The target is [ribosomal protein bS18]-alanine N-acetyltransferase from Myxococcia.

Target sequence: MTHHDLPKVMDIQRVAFTNPWSFDMVQKELTQEWSTVLLVEEDGPGGVEVRGFSIFWLVTDEMHLLNVAIDHAHRRRGLGRLVIEASLEKARAHKCRIATLEVRRSNDAAIALYGSLGFRAVGMRPAYYTDNREDAVVMIKDF

Starting antibody Fv, numbered sequentially along each chain: VH: QVQLVQSGAEVKKPGSSVKVSCKVSGGFIRYHYFNWVRQAPGQGLEWMGRIKLSSGRTNYAQKFQGRVTITADESTSTAYMELSSLRSEDTAVYYCARQLLRQGFDIWGQGTMVTVSS VL: DIQMTQSPSSLSASVGDRVTITCQASQDVRFLVNWYQHKPGKAPNLLISDATNLQTGVPSRFSGSGSGTHFTFTISSLQPEDIATYYCQHNLPGPPPTFGQGTKLEIK

Predicted complex (target, then binder):
């Protein structure tokens, strides 16, 4: 991802989340060597179109998957799985031993997807999501 | 309820070593870090180092590098901190603290007073 | 190492007052700042993680905000039991997770 992709990523952020990351937060991820913003891109009539993204950290032997979103108009096409699998391959190449994430307790679809990719629940962060005080499920994958 | 129970208070002479233990009730969970934090009289909290249970990997504050050794014994669910070449300024309360992944230090031991005096 | 600098070093306030403590990081620490309450004779107590996340059982009068290098901790209405020393701590994954020097809070 480059600076030129920020507007498209922010459009997806604003629609996908009730409490989206700010422009400044996403921009800062581009400047950190241990951080990655991975894009889902697709060819369209007007050129390459961004359909989704992931934001993750590779630190020592741990992958931290912080943020994943797919453009609402393009959901249920397997793009979420695609970006997460690509992110996990980056972690394998980095020799990570584990991957971890937080996910809304109510998000059954995402929890099921992560489960199918080898993540399992190991904990909870109470009232983690400030918009509605929803708990986060903490999930871990061992590589 | 998970608890961290530390070994008792110690009085040591300068130049000696101390080894403080921290036992986890309810067992070890391999994804935790165990941190050691001290507070000298009239001073703030000072992070000393940590161990990641899954790998045995340690990180030490530069100030303590070469003097501190942090270990863990999974079979007894106990973490240890050993500080060598003790000086009077090492007189402090030493805490162990649990950390799941990148979360905060959510559970702390009760503290161990170490007094270094001649 | 990353230096965490708290302001003020000490503070005296009345019951019911709004109390604000700030913490400045010497480098960008993202949202990765924790706040602890430490009372004499007790172990430190985690109040807030990741700048804003209130821990279980912590009263709602406590809150946190900030990102990057500047962070704020607030008690909206000071209570007598809030007498303590408060510490910020960065938790960036690589460098040592150092503490601020502490802010001693007293009741007038």
């Amino acid at each position: 991802m480059t600076h030129h992709d920020l507007p498209k990523v922010m459009d997806i952020q604003r629609v996908a989340f009730t409490n989206p990351w700010s422009f400044d937060m996403v921009q800062k991820e581009l400047t950190q060597e241990w951080s990655t913003v991975l894009l889902v891109e697709e060819d369209g009539p007007g050129g390459v179109e961004v359909r989704g993204f992931s934001i993750f950290w590779l630190v020592t032997d741990e992958m931290h998957l912080l943020n994943v979103a797919i453009d609402h108009a393009h959901r249920r096409r397997g793009l979420g799985r695609l970006v997460i699998e690509a992110s996990l391959e980056k972690a394998r190449a980095h020799k990570c031993r584990i991957a971890t994430l937080e996910v809304r307790r109510s998000n059954d679809a995402a929890i099921a997807l992560y489960g199918s990719l080898g993540f399992r629940a190991v904990g909870m962060r109470p009232a983690y999501y400030t918009d509605n005080r929803e708990d986060a499920v903490v999930m871990i994958k061992d590589f | 309820q998970v608890q961290l129970v530390q070994s008792g208070a110690e009085v040591k002479k300068p130049g000696s070593s101390v080894k403080v233990s921290c036992k986890v009730s309810g067992g070890f969970i391999r994804y935790h870090y165990f941190n050691w934090v001290r507070q000298a009289p009239g001073q703030g909290l000072e992070w000393m180092g940590r161990i990641k249970l899954s790998s045995g990997r340690t990180n030490y504050a530069q100030k303590f590098q070469g003097r501190v050794t942090i270990t863990a014994d999974e079979s007894t669910s106990t973490a240890y901190m050993e500080l060598s070449s003790l000086r009077s300024e090492d007189t402090a309360v030493y805490y162990c603290a649990r950390q799941l992944l990148r979360q905060g230090f959510d559970i702390w031991g009760q503290g161990t007073m170490v007094t270094v005096s001649s | 190492d990353i230096q965490m600098t708290q302001s003020p070093s000490s503070l005296s306030a009345s019951v019911g007052d709004r109390v604000t403590i700030t913490c400045q990081a010497s480098q960008d620490v993202r949202f990765l700042v924790n706040w602890y309450q430490h009372k004499p004779g007790k172990a430190p107590n985690l109040l807030i993680s990741d700048a804003t996340n209130l821990q279980t059982g912590v009263p709602s009068r406590f809150s946190g905000s900030g990102s990057g290098t500047h962070f704020t901790f607030t008690i909206s209405s000071l209570q007598p039991e809030d007498i303590a020393t408060y510490y910020c701590q960065h938790n960036l994954p690589g460098p040592p997770p150092t503490f601020g020097q502490g802010t001693k809070l007293e009741i007038k």

All structures and binding effects here are computed predictions, not experimental measurements.

If VH R102→N / VL T56→W were the only difference from the starting design, our first baseline, would binding stay the same?

Prediction: No, it would decrease, so the baseline stays. VH R102 forms a salt bridge with target E102 and a hydrogen bond with target H64. Asparagine still rests against H64 but loses both bonds, which probably outweighs removing a positive charge near target R125. VL W56 touches target P126 as threonine does, and its share of the loss is unknown.

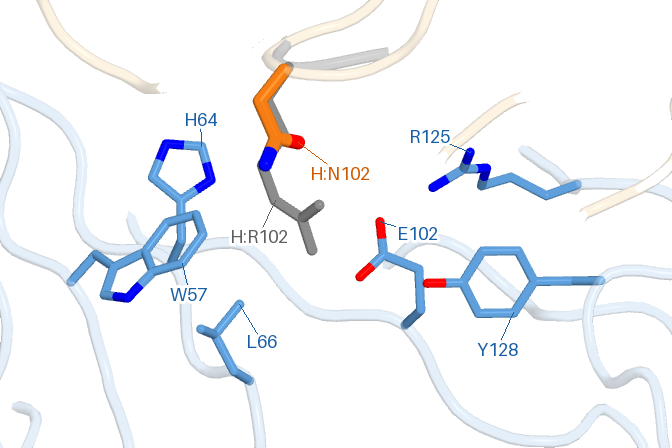
VH R102→N, with the old side chain gray, the new one orange, and target residues including H64, E102 and R125 blue. Each close-up shows one of several predicted models, with close polar atoms joined by dashes; the description keeps to bonds found in a majority of the models.

Is VL R30→G an upgrade?

Prediction: No, a downgrade, and it is dropped. The arginine pairs with target E29 and lies against target Q32 and W57. Glycine makes no lasting contact, and VL N53 also loses touch with target Y128. The arginine's charge, reach or both appear to matter.

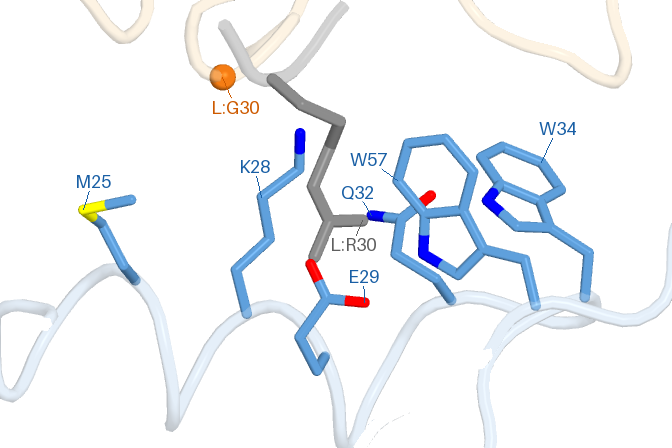
VL R30→G near target E29, Q32 and W57.

True or false: VH L100→F makes the antibody a weaker binder.

Prediction: False, it becomes stronger. In this CDR-H3 position, leucine has no stable contact with the target, while phenylalanine reaches target V138 and I140. The larger ring plausibly helps by covering these hydrophobic strand residues. VH F100 joins the baseline.

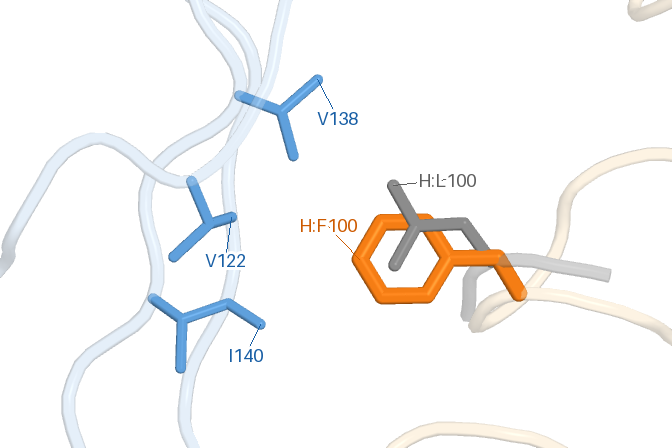
VH L100→F beside target V122, V138 and I140.

Is VH F100→Y / VL R30→Y likely to make the antibody stickier?

Prediction: No, likely far less sticky, and neither is kept. VH Y100 only grazes target V122, V138 and I140, perhaps because its hydroxyl suits that nonpolar patch poorly. VL Y30 contacts target K28, E29 and Q32, but trades the salt bridge with E29 for a hydrogen bond. Either substitution, or both, could be responsible.

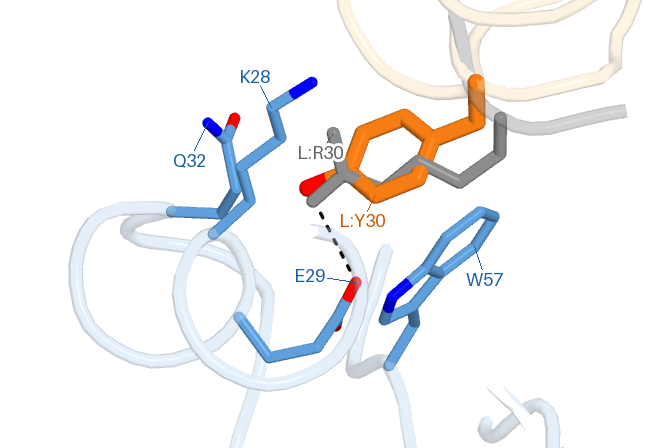
VL R30→Y with target K28, E29, Q32 and W57.

Is binding better after VL S49→N, or not?

Prediction: Not better; about unchanged, so serine stays. This framework serine hydrogen-bonds to target R125, which asparagine merely brushes. The bond seems to contribute little.

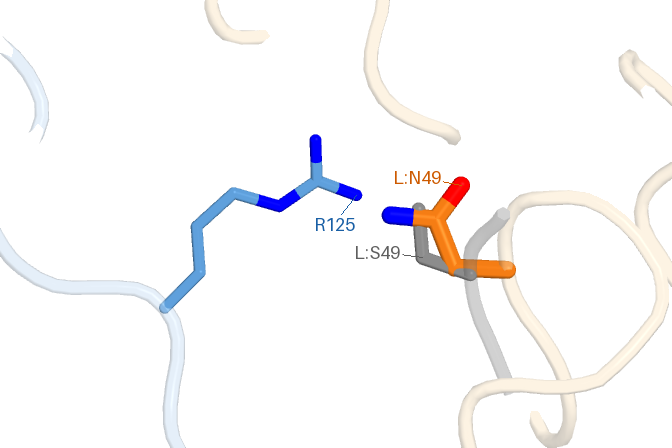
VL S49→N next to target R125.

With VH Y33→W / VL N53→Y / VL G94→L as the only changes to the baseline, would binding remain the same?

Prediction: No, it would increase, and all three carry forward. VH W33 keeps a hydrogen bond to target E62 and leans on target T60. VL Y53 retains the contact with target Y128, spreads onto target R125 and P126, and hydrogen-bonds to the P126 backbone. VL L94 reaches target V59, where glycine has no steady partner. Larger side chains plausibly fill out the interface, though this trial cannot divide the credit.

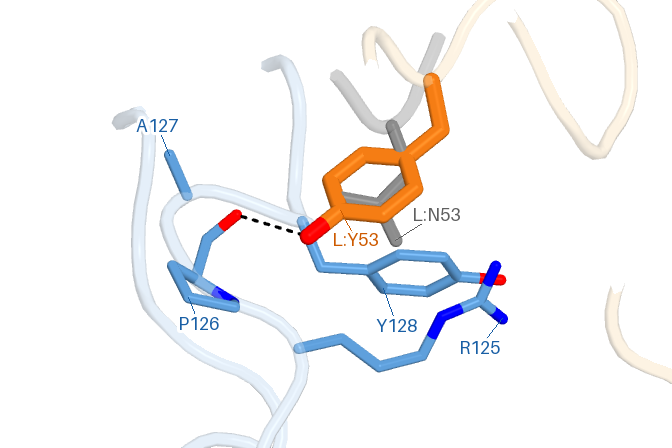
VL N53→Y alongside target R125, P126, A127 and Y128.

Is VH Y31→F / VH R102→S an upgrade?

Prediction: No, a large downgrade, and the baseline holds. Lacking the hydroxyl, VH F31 loses the hydrogen bonds to target R120 and D142, although its ring sits against target V122 and I140. VH S102 gives up the salt bridge to target E102 and scarcely reaches target H64. Removing polar anchors at two sites probably explains the size of the drop.

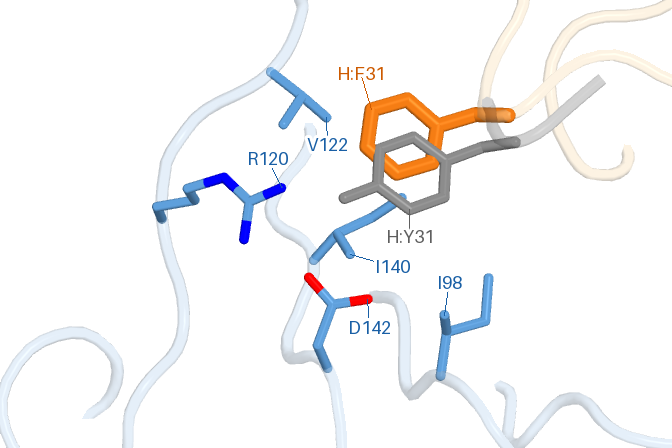
VH Y31→F among target I98, R120, V122, I140 and D142.

True or false: VH Y31→F / VH R102→P / VH Q103→R weakens binding.

Prediction: True, it becomes much weaker, and the set is discarded. The model cannot place this antibody reliably, so there are no new contacts to interpret. On chemistry alone, the VH Y31 hydroxyl and VH R102 charge are gone again, proline may distort CDR-H3, and VH R103 may repel target R125.

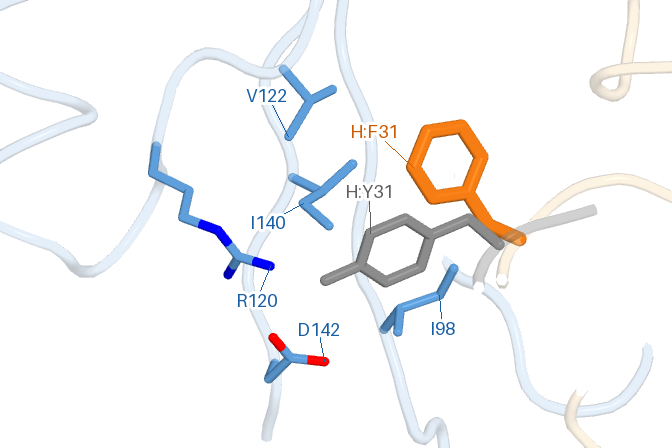
VH Y31→F with target residues including R120, I140 and D142.

Is VH Q103→I / VL D50→E likely to make the antibody stickier?

Prediction: No, likely unchanged, so the pair is not adopted. Both positions keep their relationship with target R125, VH I103 through packing and VL E50 through a salt bridge. Nearby shifts may cancel out: VH L101, for example, gains target H64 but loses target I140.

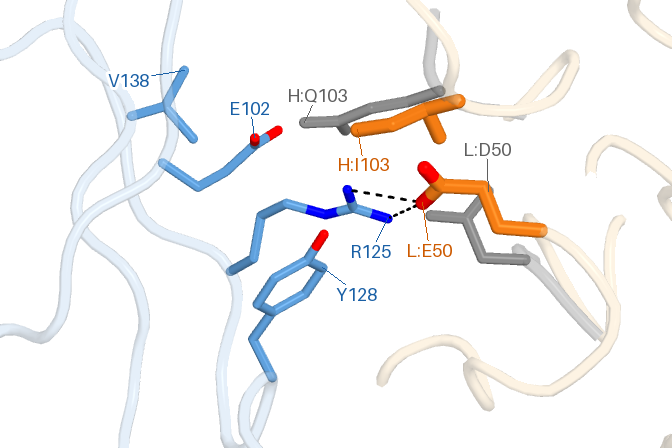
VH Q103→I / VL D50→E around target E102, R125, Y128 and V138.

Is binding better after VL T56→V / VL P93→S, or not?

Prediction: Not better; much the same, and the baseline stands. VL V56 settles more closely on target P126, while VL S93 keeps target V59 but loses proline's contacts with target W34 and W57. VL R30 and F31 pick up that same W57, which may compensate.

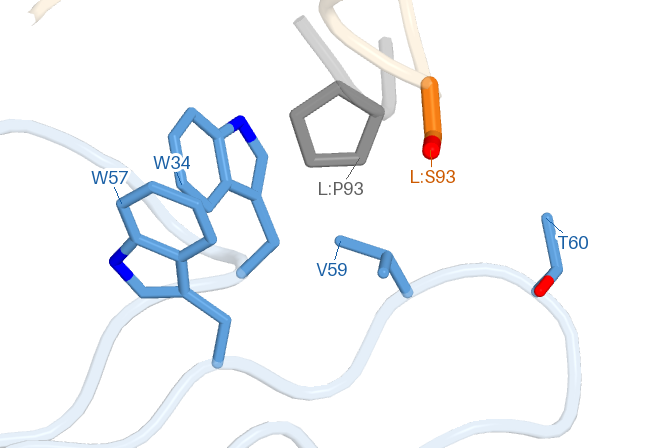
VL P93→S near target W34, W57, V59 and T60.

If VL D50→E / VL P97→W were the only difference from the baseline, would binding stay the same?

Prediction: No, it would increase, and both enter the baseline. The longer VL E50 keeps the salt bridge to target R125 and adds packing and a hydrogen bond with target Y128, despite nearing the negative target E102. VL W97 has no persistent target contact, but VL L94 now meets target W34, so CDR-L3 may have shifted. Because VL D50→E brings no gain in its earlier pairing, glutamate cannot take sole credit.

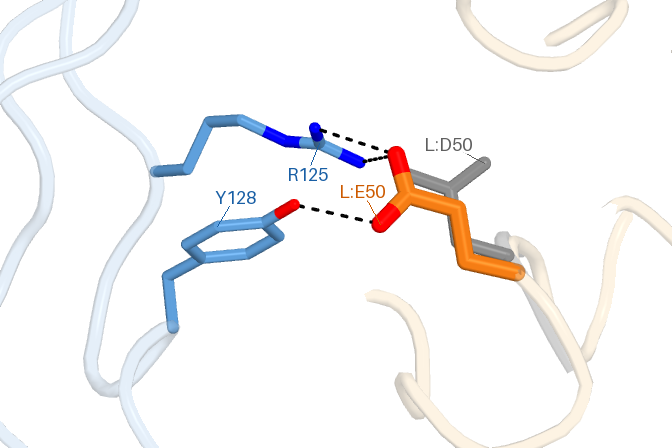
VL D50→E beside target R125 and Y128.

Is VH Q103→W an upgrade?

Prediction: No, more of a sidegrade, so glutamine remains. Tryptophan stays against target R125 and adds target V138, but VH L101 loses target I140. The extra bulk seems to exchange one hydrophobic contact for another.

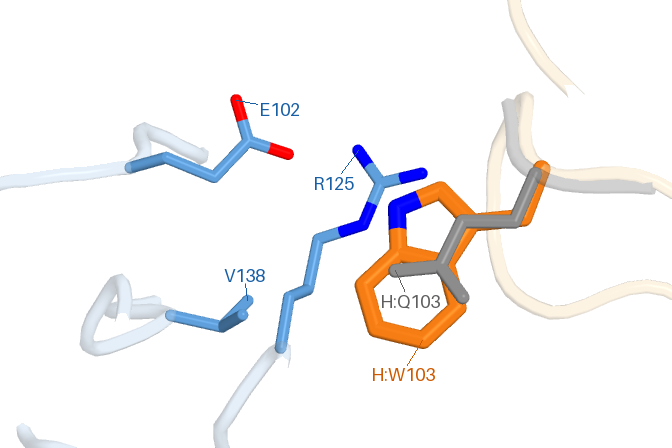
VH Q103→W with target E102, R125 and V138.

True or false: VH W33→R makes the antibody a weaker binder.

Prediction: True, it becomes weaker, and tryptophan is retained. Arginine forms a salt bridge with target E62 in place of a hydrogen bond, but gives up the ring's packing against target T60 and E62. VH K52 already pairs with that glutamate, so a second positive charge may be worth less than the aromatic surface it replaces.

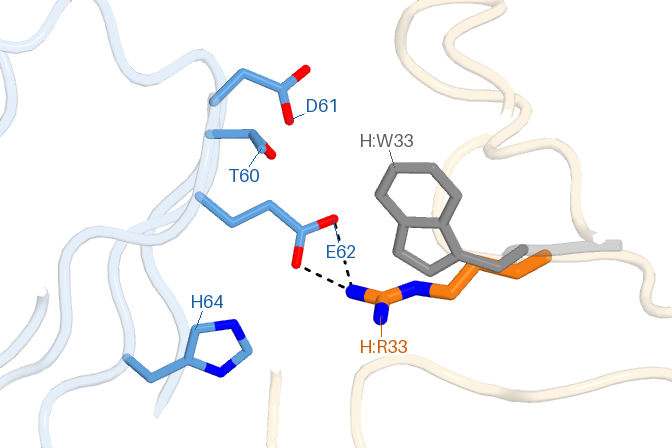
VH W33→R near target T60, D61, E62 and H64.

Is VL F31→Y likely to make the antibody stickier?

Prediction: No, likely about the same, and it is not kept. Either ring lies against target M25, and the added hydroxyl finds no hydrogen-bond partner on the target. Contacts gained elsewhere, including a salt bridge from VH R57 to target D61, bring no clear benefit.

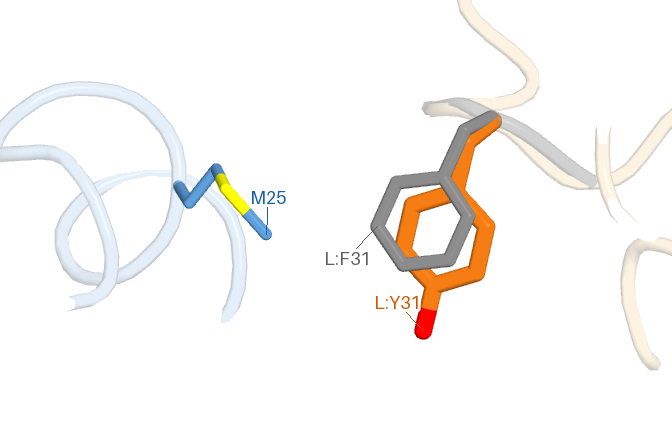
VL F31→Y next to target M25.

Is binding better after VH S54→L / VH Q103→W, or not?

Prediction: Not better; essentially unchanged, leaving the baseline as it is. VH L54 gains a hydrogen bond with target R97, but it is a backbone bond that serine also makes in the starting design. VH W103 again adds target V138 while VH L101 lets go of target I140.

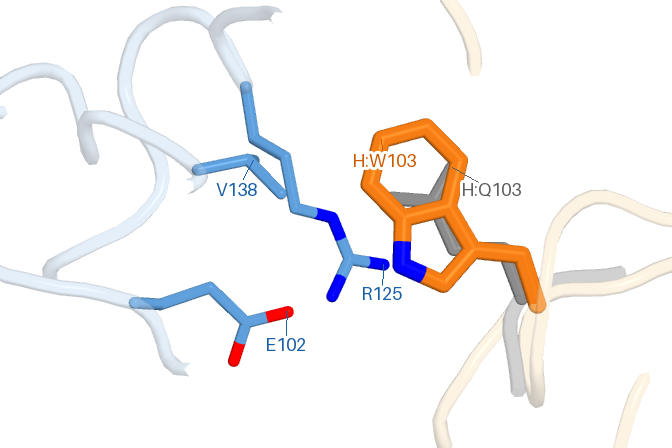
VH Q103→W beside target E102, R125 and V138.

With only VH H32→Y / VH Q103→W / VL V29→I added to the baseline, would binding remain the same?

Prediction: Yes, about the same, so none carries forward. VH position 32 and VL position 29 have no stable target contact before or after. VH W103 reaches target V138 once more, this time without costing VH L101 its contact, which suggests that the added packing is itself worth little.

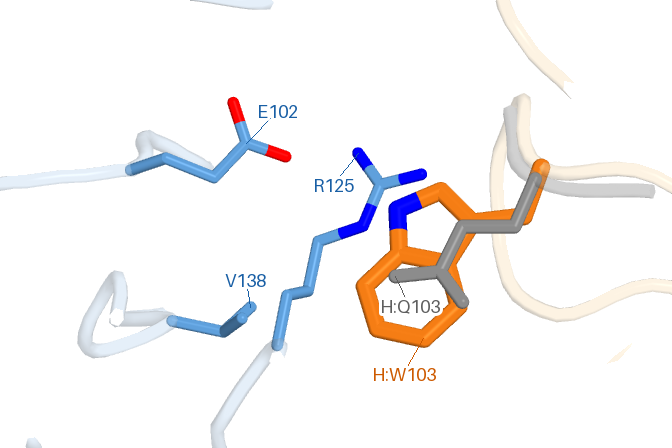
VH Q103→W among target E102, R125 and V138.

The best design overall carries VH Y33→W / VH L100→F / VL D50→E / VL N53→Y / VL G94→L / VL P97→W, and is predicted to bind far better than the start.

Final sequence: VH: QVQLVQSGAEVKKPGSSVKVSCKVSGGFIRYHWFNWVRQAPGQGLEWMGRIKLSSGRTNYAQKFQGRVTITADESTSTAYMELSSLRSEDTAVYYCARQFLRQGFDIWGQGTMVTVSS VL: DIQMTQSPSSLSASVGDRVTITCQASQDVRFLVNWYQHKPGKAPNLLISEATYLQTGVPSRFSGSGSGTHFTFTISSLQPEDIATYYCQHNLPLPPWTFGQGTKLEIK

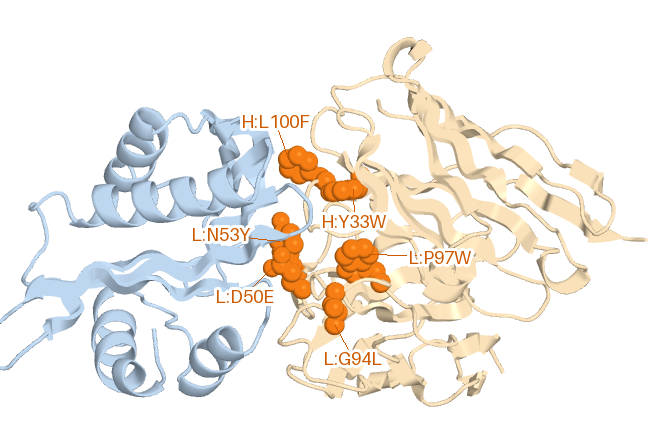
The whole final complex, with the target pale blue, the binder pale orange and side chains that differ from the start as orange spheres.

What does this target want? The predictions favor keeping partners for its charged residues. The clearest case is VL R30, opposite target E29. They also favor VH R102 for target E102 and H64, and VH Y31, with its hydroxyl, for target R120 and D142, though those two are only ever changed in combination. An acidic side chain at VL 50 pairs with target R125.

Around these anchors, the predictions favor aromatic and hydrophobic packing: phenylalanine at VH 100 by target V138, and tryptophan at VH 33 against target T60 and E62. VL Y53 and E50 on the target's R125–Y128 loop, VL L94 by target W34, and the noncontacting VL W97 are supported as parts of successful combinations.

The changes to avoid are those that strip out the polar anchors or swap the VH 33 ring for arginine, and possibly a hydroxyl at VH 100. Extra bulk at VH 103 and conservative substitutions at VL 31 and VL 49 are predicted to make little difference.